# Helix Contacts on a Candida Enoyl Reductase Domain: A Worked Example in Binder Design

The target is an enoyl reductase (ER) domain-containing protein from Candida.

Target sequence: MTKLTYKRYGFKNGGSPLEIITDSFDFPTDAQGNFIIPKNKILIKIYYASLNPVDYKLKKITYFPPFSLHGIGKDYSGEIVGLGSNVKNFKVGEFVQGFHPGVITDDGTFSQYLLIDTKGLFKTEIATVPQNISLEQAAAWPLVLGTAIKVISDLPIKGKKILVFGGATSVGRYLVQLLQAEKAGEIVVSCSPRSQELVTELGATKIINYRENVLNQVLENVKDKPFDYIFDTWGGNELFPHLKQILVKNGTYHTIVGDDPHSFFTGTSKSFFRTFLSWLHLLDYSYQYVLLGAGGTGWINKAREYVANDDVQIFIDKIYKFEDLNDAIEYNKTGTAQGKLIINVKDFK

The binder is a 92-residue miniprotein.

Starting binder sequence: DDDDDDDDEFLYLLIFFAFLFFVAQEADEKGDDELKEFLLEMLDGFEDAVDKAAEKAEKKGKEFKFGGFSKEQLLKLLRFFKSVFKKFFLRR

Folding the sequences together gives this model.
């Protein structure tokens, strides 16, 4: 048995400070002194992680189980330093990026090491880093681009008329680029006037000005033809009373925010319920509140393909030292970041 | 195929009920009676939706399934959660 001691962020509950703690793994060693990793797991030395709003939103509501030191962080890039005997599709020394799932965990990507699962319901999404990007960029995209992939789902895109609510949000920027790469017919995007140039460069064909009456602009736009799909990264419920005019019959409405962005518990619950009604075929349209799951669908491989082909631009605002995670969180909460905030784990002693 | 749809539906149910547990915890901690009532009404809505979907399937001569659960299994699960949340809210 050999102890691997490392540093990670931890917290007791939502009201507790987020602090660097010391943790350890105890691994058996083989005759050469190499760690014996559990059969279906991978040991990652993390070099970079990125911040997502969900990280501190989930911390805020985490009061269970009591007395546990919870972890934080979902996006990472790093190096494989140990493999379980059942893991055949990777090699020690390969550089990878991934999405580490979970709502309540004792681990997370704001850590020097992560032991990930390759089996089970919450198995991770992991892939080799494409040659055309840095490890910092590799840590930036998994959650957000993966969310955009799940929003598009397996929907046919070519030639379609699509509304993107919130084209300048992190997910919205990827949606616009993916829709252009897949040759959508019309990409109608809502954004502020300040963001109009950006989203047009990314592929928007028409702009809806968020500062004006959004519903009237949508209704005017669909006089010729309703939307095939609506992808909502903004939230709200103002379009639902008019969906018969706005959305084709049996069209698709996918959202990542839900009916009421200001009432998290009730808004999210209503959106879950509407998704349930849709899957039971009780609605005139297909609706989904999209969650980035880790059910081993391999979405990261599809996303990696877009990255490797230069189909998407990865936006990074700033790289923080590992010890400055709380400063990064406060900056992200201001809503003014112009890209992902990256945490440099590699250089932390 | 159908196994992929069942896995997605099962995961959705798992995540949804985990989320409703956190909603119930918040409602109890804050003494928020409106949120408690909303939660119970939502669970009643789910039961009604299952009943309606099962009736629709029966009219088409098909067996109701969702996430690998039969109608009876899913209603039993929904009623179990409603019972747990009522006990949680009654503060006995």
């Amino acid at each position: 048995m050999t102890k691997l001691t490392y540093k990670r962020y931890g917290f007791k509950n939502g009201g507790s400070p987020l602090e660097i703690i010391t943790d350890s793994f105890d691994f058996p060693t083989d005759a050469q002194g190499n760690f014996i990793i559990p059969k279906n797991k991978i040991l990652i030395k993390i070099y970079y992680a990125s911040l997502n709003p969900v990280d501190y939103k989930l911390k805020k509501i985490t009061y269970f189980p009591p007395f546990s030191l919870h972890g934080i962080g979902k996006d990472y890039s790093g190096e494989i330093v140990g493999l379980g005997s059942n893991v055949k599709n990777f090699k020690v020394g390969e550089f990878v990026q991934g999405f580490h799932p979970g709502v309540i965990t004792d681990d997370g990507t704001f850590s020097q090491y992560l032991l990930i699962d390759t089996k089970g319901l919450f198995k991770t999404e992991i892939a080799t880093v494409p040659q055309n990007i840095s490890l910092e960029q590799a840590a930036a995209w998994p959650l957000v681009l993966g969310t955009a992939i799940k929003v598009i789902s397996d929907l046919p895109i070519k030639g379609k008329k699509i509304l993107v609510f919130g084209g300048a949000t992190s997910v919205g920027r990827y949606l616009v680029q993916l829709l252009q790469a897949e040759k959508a017919g019309e990409i109608v995007v809502s954004c502020s006037p300040r963001s109009q140039e950006l989203v047009t460069e990314l592929g928007a064909t028409k702009i809806i000005n968020y500062r004006e009456n959004v519903l009237n602009q949508v209704l005017e736009n669909v006089k010729d033809k309703p939307f095939d799909y609506i992808f909502d990264t903004w939230g709200g419920n103002e379009l639902f009373p008019h969906l018969k005019q706005i959305l084709v019959k049996n069209g698709t409405y996918h959202t990542i925010v839900g009916d009421d962005p200001h009432s998290f518990f009730t808004g999210t619950s209503k959106s879950f319920f509407r998704t349930f009604l849709s899957w039971l075929h009780l609605l005139d349209y297909s609706y989904q509140y999209v969650l980035l799951g880790a059910g081993g669908t391999g979405w990261i491989n599809k996303a990696r393909e877009y990255v490797a082909n230069d189909d998407v631009q990865i936006f990074i605002d700033k790289i923080y030292k590992f010890e400055d995670l709380n400063d990064a969180i406060e900056y992200n909460k201001t809503g003014t970041a112009q890209g992902k905030l990256i945490i440099n784990v590699k250089d932390f002693k | 195929d159908d196994d992929d749809d069942d896995d997605d539906e099962f995961l959705y149910l798992l995540i949804f009920f985990a989320f409703l547990f956190f909603v119930a915890q918040e409602a109890d901690e804050k003494g928020d009676d409106e949120l408690k009532e909303f939660l119970l009404e939502m669970l009643d809505g789910f039961e009604d939706a299952v009943d309606k979907a099962a009736e629709k399937a029966e009219k088409k001569g098909k067996e109701f399934k969702f996430g690998g659960f039969s109608k009876e299994q899913l209603l039993k699960l929904l009623r179990f959660f409603k019972s747990v949340f009522k006990k949680f809210f009654l503060r006995r």

Every structure described here was computed, and every effect on binding is a computational prediction, not a laboratory measurement.

## The Phe273 and Phe276 surface

The first trial combined two mutations in the binder, L13V on helix 1 and F46Q on helix 2. For the binder in complex with the target, the L13V + F46Q variant was predicted to be an affinity-reducing change, so the parent was kept. In the parent, Phe46 packed against the target's Phe273 and Phe276, while Leu13 made only slight contact with Phe276. The model could not place the variant with confidence, so its new contacts are unknown. Glutamine is polar and has no aromatic ring, which probably made it a poor substitute between two phenylalanines, though the pair was never separated.

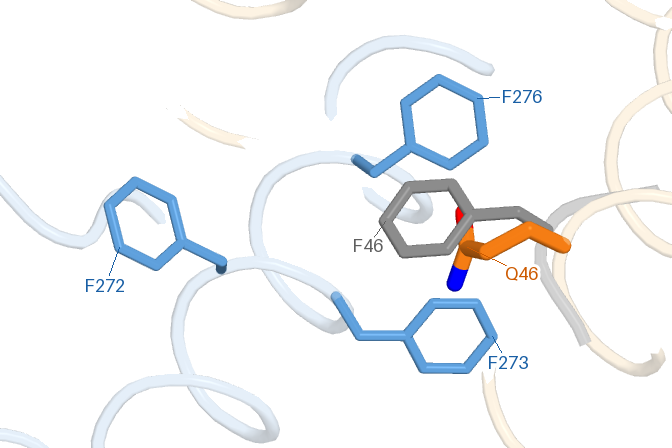
F46Q in the binder, with the old side chain in gray, the new one in orange and the target's Phe272, Phe273 and Phe276 in blue. Dashes in these pictures mark polar contacts in a single prediction; some don't hold up in repeat predictions, and the text doesn't count them.

The second trial joined Y12V on helix 1 to G45Y on helix 2. Y12V + G45Y was predicted to weaken binding to the target, and the parent stayed in place. Tyr12 had packed against Phe272, Thr275 and Trp279 of the target, whereas Gly45 had only grazed Phe273. The variant's pose was again uncertain. Valine is much smaller than tyrosine and lacks its ring, so a loss of packing at position 12 is a reasonable inference, but the new Tyr45 could also have contributed.

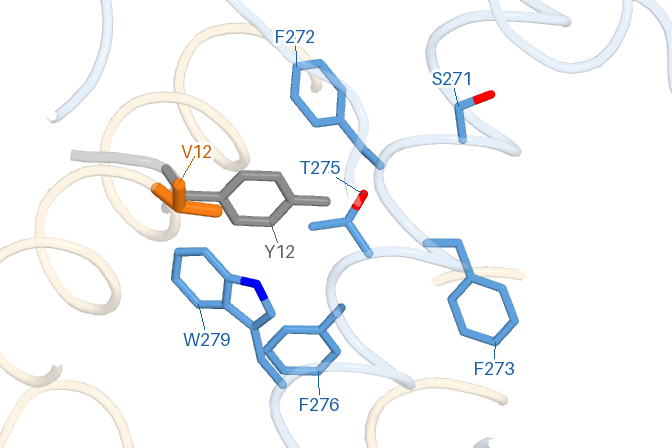
Y12V in the binder, shown with target residues including Phe272, Thr275, Phe276 and Trp279.

## Along helix 2

The third trial made F38W + A53S, two mutations on helix 2 of the binder. For binding to the target, the pair was predicted to be detrimental, and neither mutation was carried forward. Phe38 had packed against Thr266, Ser269 and Lys270 of the target, and Ala53 against Leu280. No reliable placement emerged for the variant. Tryptophan is bulkier than phenylalanine and may not have fitted the space that Phe38 occupied. The trial cannot say how much of the loss belonged to Ser53.

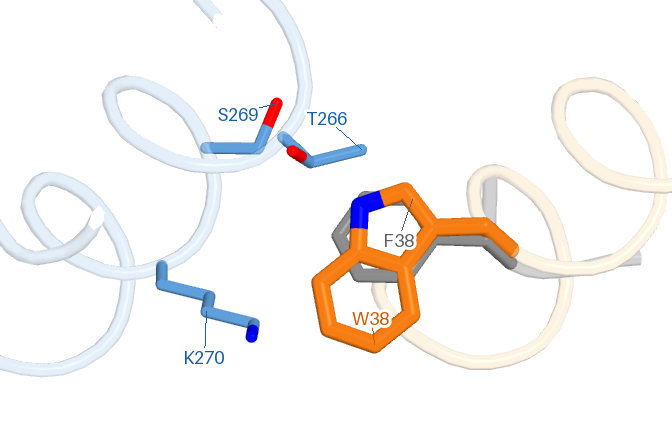
F38W in the binder, beside Thr266, Ser269 and Lys270 of the target.

The fourth trial paired L13R on helix 1 with K56H on helix 2. L13R + K56H, compared with the parent, was predicted to reduce affinity for the target, so the parent was unchanged. The side chain of Lys56 had formed a hydrogen bond to the backbone of the target's His281, and Leu13 had lain at the edge of Phe276. Where the replacements would sit was not resolved. Histidine is shorter than lysine and may have failed to keep the hydrogen bond, but the arginine introduced at position 13 is an equally open suspect.

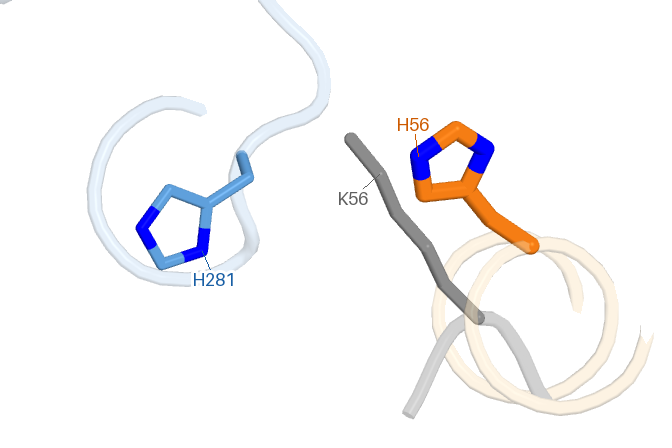
K56H in the binder, next to His281 of the target.

The fifth trial tested a single mutation, A49T, on helix 2. With A49T in place, binding to the target was predicted to be weaker than for the parent, which was therefore retained. Ala49 had packed against the target's Phe276. The variant had no dependable pose, but with only one mutation present the predicted loss can be assigned to it. Threonine is larger than alanine and carries a polar hydroxyl group, and the likeliest reading is that this spot beside Phe276 suits a small, nonpolar side chain.

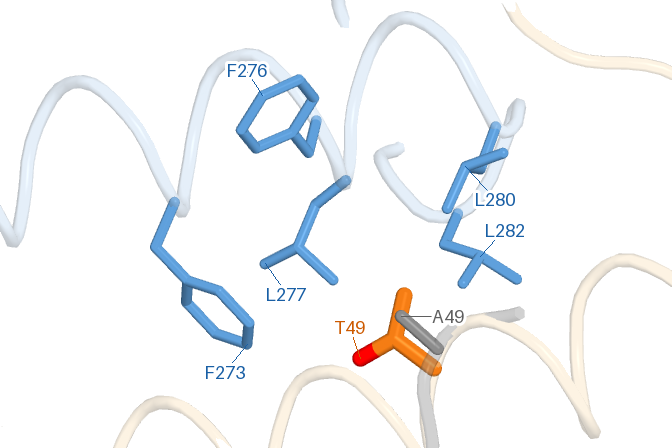
A49T in the binder, with target residues Phe273, Phe276, Leu277, Leu280 and Leu282.

## Positions 12, 35 and 46

The sixth trial returned to position 12 with Y12W on helix 1, together with L35I on helix 2. For the binder in complex with the target, the Y12W + L35I variant was predicted to be an affinity-reducing change, and the parent was kept. Tyr12 still packed against Phe272, Thr275 and Trp279 in the parent, while Leu35 made marginal contact with Phe265 and Thr266. The variant could not be placed confidently. Tryptophan keeps an aromatic character but is larger than tyrosine, so crowding is possible. The effect of Ile35 was not isolated.

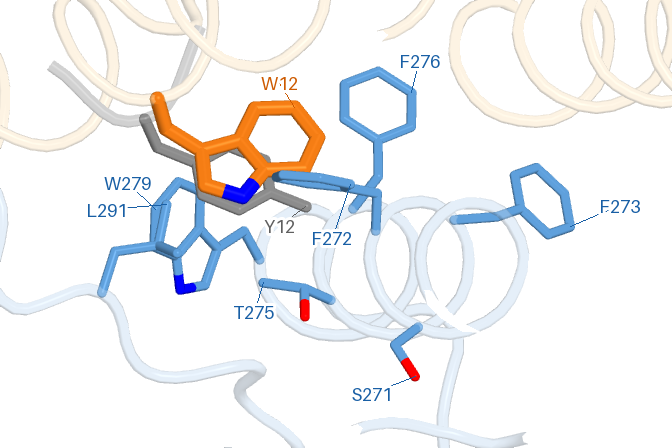
Y12W in the binder, shown with target residues including Phe272, Thr275, Trp279 and Leu291.

The seventh trial placed two tryptophans on helix 2, L35W + F46W. The pair was predicted to weaken binding to the target, and the parent stood. Phe46 had packed against Phe273 and Phe276, and Leu35 had sat at the margin of Phe265 and Thr266. The modelled arrangement of the new side chains was not trustworthy. Both mutations added bulk, which may have disturbed the fit, but the trial cannot assign the loss to either position.

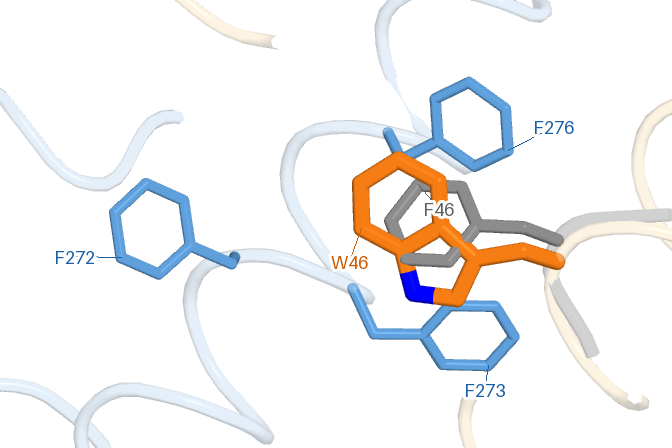
F46W in the binder, beside Phe272, Phe273 and Phe276 of the target.

The eighth trial made F46Y alone. For binding to the target, F46Y was predicted to be strongly beneficial, and Tyr46 became part of the new parent. The tyrosine kept the packing against Phe273 and Phe276, and its side chain added hydrogen bonds to the backbone of Phe272 and Phe273. Nearby, Met42 on helix 2 lost its contact with Phe273. The probable advantage is that tyrosine retains the aromatic ring of phenylalanine and adds a hydroxyl group able to form hydrogen bonds.

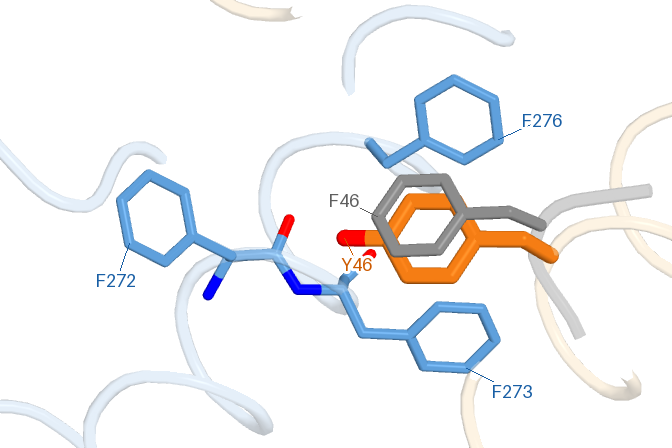
F46Y in the binder, with Phe272, Phe273 and Phe276 of the target.

The ninth trial changed the same position again, as Y46E, along with V23I on helix 1. V23I + Y46E, compared with the parent, was predicted to reduce affinity for the target by a large margin, so Tyr46 and Val23 were both kept. Tyr46 had supplied both packing and backbone hydrogen bonds, and Val23 had packed against the target's Phe265. The variant's contacts could not be determined. Glutamate is negatively charged and has no ring, a likely handicap beside Phe273 and Phe276, although Ile23 was present too.

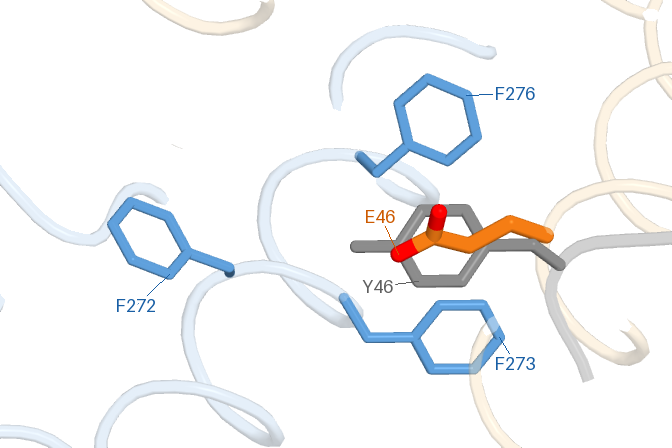
Y46E in the binder, next to Phe272, Phe273 and Phe276 of the target.

## Around Trp279 and Leu280

The tenth trial combined A53Y on helix 2 with F66L in a loop of the binder. With A53Y + F66L in place, binding to the target was predicted to be far weaker than for the parent, which was retained. Phe66 had packed against Phe276, Trp279 and Leu280, and Ala53 against Leu280. The variant lacked a reliable pose. Leucine is still nonpolar but has no aromatic ring, so it may have filled this cluster less well. The much larger Tyr53 could also have been responsible.

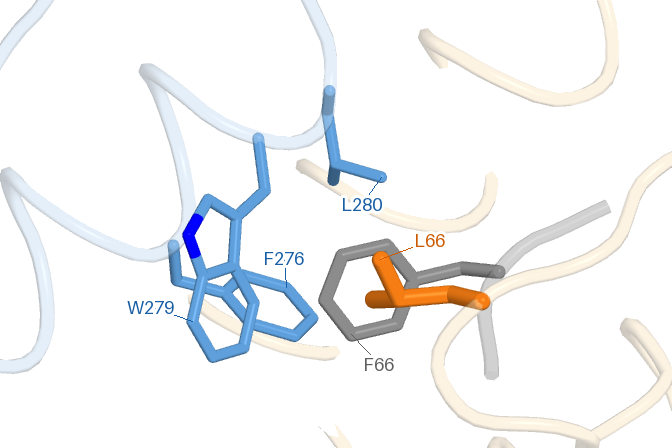
F66L in the binder, beside Phe276, Trp279 and Leu280 of the target.

The eleventh trial joined E9G on helix 1 to A53N on helix 2. For the binder in complex with the target, the E9G + A53N variant was predicted to be a strongly affinity-reducing change, and the parent remained. Glu9 had packed against Trp279, and Ala53 against Leu280. No confident structure was available for the pair. Glycine has no side chain with which to replace the contact Glu9 made, a plausible source of some of the loss, while Asn53 put a larger, polar group near Leu280.

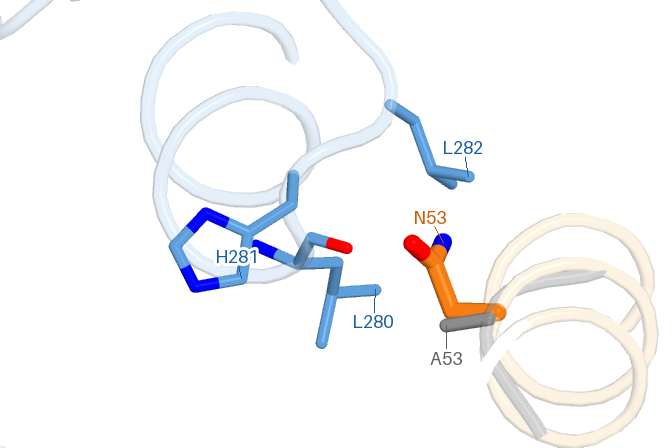
A53N in the binder, with Leu280, His281 and Leu282 of the target.

## Helix 1 from Asp8 to Phe22

The twelfth trial tested F19M on helix 1 with F38W on helix 2. F19M + F38W was predicted to weaken binding to the target severely, so the parent kept both phenylalanines. Phe19 had packed against Phe264, Phe265, Thr268, Ser269 and Phe272, and Phe38 against Thr266, Ser269 and Lys270. The variant's placement was unclear. As in the third trial, the extra bulk of Trp38 may have been a problem, but Met19 could not be excluded from this result alone.

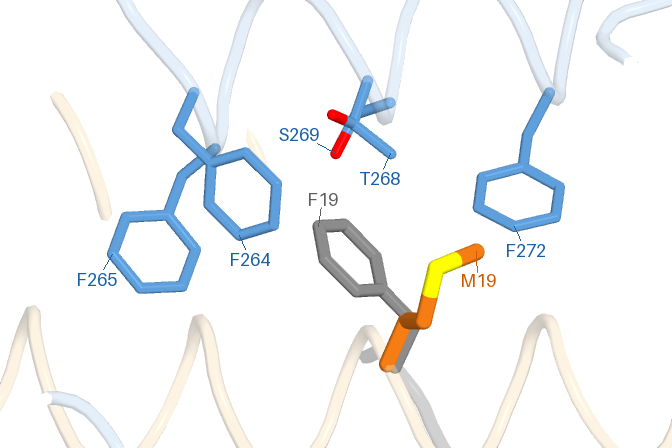
F19M in the binder, shown with Phe264, Phe265, Thr268, Ser269 and Phe272 of the target.

The thirteenth trial made D8E + I15M, both on helix 1. For binding to the target, the pair was predicted to be beneficial, and both mutations were carried forward. Asp8 had made only slight contact with Trp279, whereas Glu8 packed against it. Met15 kept the contact with Leu291 but lost the one with Phe272. Glutamate has the same charge as aspartate on a longer side chain, which may explain its fuller contact. The separate contribution of Met15 is unknown.

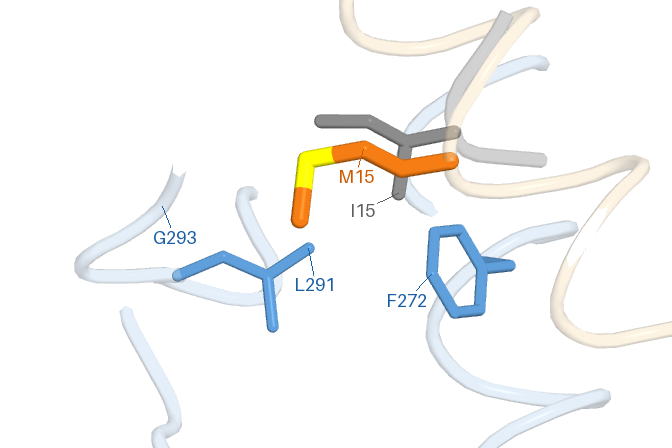
I15M in the binder, beside Phe272, Leu291 and Gly293 of the target.

The fourteenth trial brought back F19M, this time with F22G, also on helix 1. F19M + F22G, compared with the parent, was predicted to enhance affinity for the target, and both mutations were adopted. Met19 kept the packing against Phe264, Phe265, Thr268 and Phe272 but not Ser269. Phe22 had packed against Ile61, and Gly22 scarcely met Ile61 or Phe265. Elsewhere, Glu8 gained a salt bridge with Lys150, Tyr12 gained a hydrogen bond to Gln288, and Leu11 exchanged Leu121 for Ala294. Tyr46 lost its hydrogen bond to the backbone of Phe273. The opposite charges of Glu8 and Lys150 may have helped, but the contacts do not show why these two mutations brought the changes about.

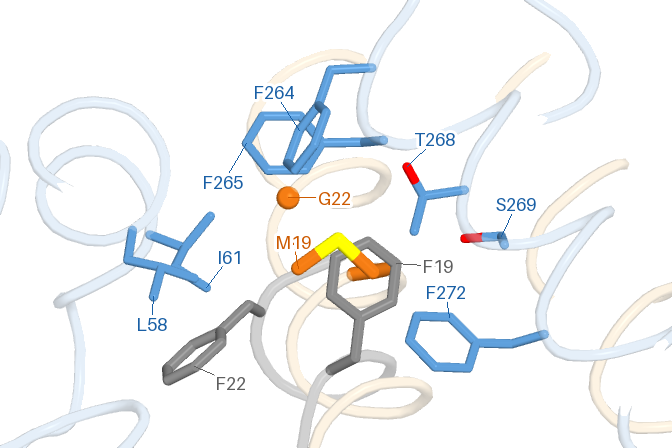
F19M and F22G in the binder, with target residues including Ile61, Phe264, Phe265, Thr268 and Phe272.

The product of this last trial was the best design overall, and it was predicted to bind far more strongly than the starting binder. It carried F46Y, D8E, I15M, F19M and F22G.

Final binder sequence: DDDDDDDEEFLYLLMFFAMLFGVAQEADEKGDDELKEFLLEMLDGYEDAVDKAAEKAEKKGKEFKFGGFSKEQLLKLLRFFKSVFKKFFLRR

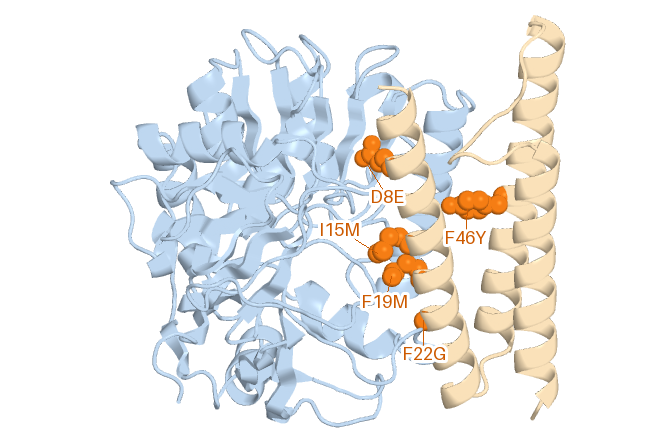
The whole final complex, with the target in pale blue, the binder in pale orange and the side chains that differ from the start as orange spheres.

## What this target wants from a binder

The predictions favor a binder that lays two helices against the target's helix from Phe264 to Leu280, a surface rich in aromatic and nonpolar side chains. Position 46 gave the clearest lesson. Tyrosine, tested alone, was strongly favored, as it combined packing on Phe273 and Phe276 with hydrogen bonding to the backbone. Glutamine, tryptophan and glutamate all appeared there in losing pairs.

Position 12 also favors tyrosine, which in the final model packed against Phe272, Thr275 and Trp279 and formed hydrogen bonds around Gln288 to Leu291. Valine and tryptophan both lost, though each had a partner. Position 49 should stay small and nonpolar, since threonine alone was unfavorable. Alanine also looks best at position 53, where serine, tyrosine and asparagine all sat in losing pairs.

Phenylalanine is the safer choice at positions 38 and 66, and lysine at 56, with the same reservation about paired mutations. Position 19 accepts methionine in the right context: it lost beside Trp38 but won beside Gly22. At the start of helix 1, glutamate at position 8 is supported by its contacts with Trp279 and Lys150, though it arrived together with Met15.

The changes to avoid are added bulk at the small positions facing Phe276 and Leu280, and loss of the aromatic ring at position 46. Positions 13, 23, 35 and 45 remain unresolved, because they were changed only alongside other mutations.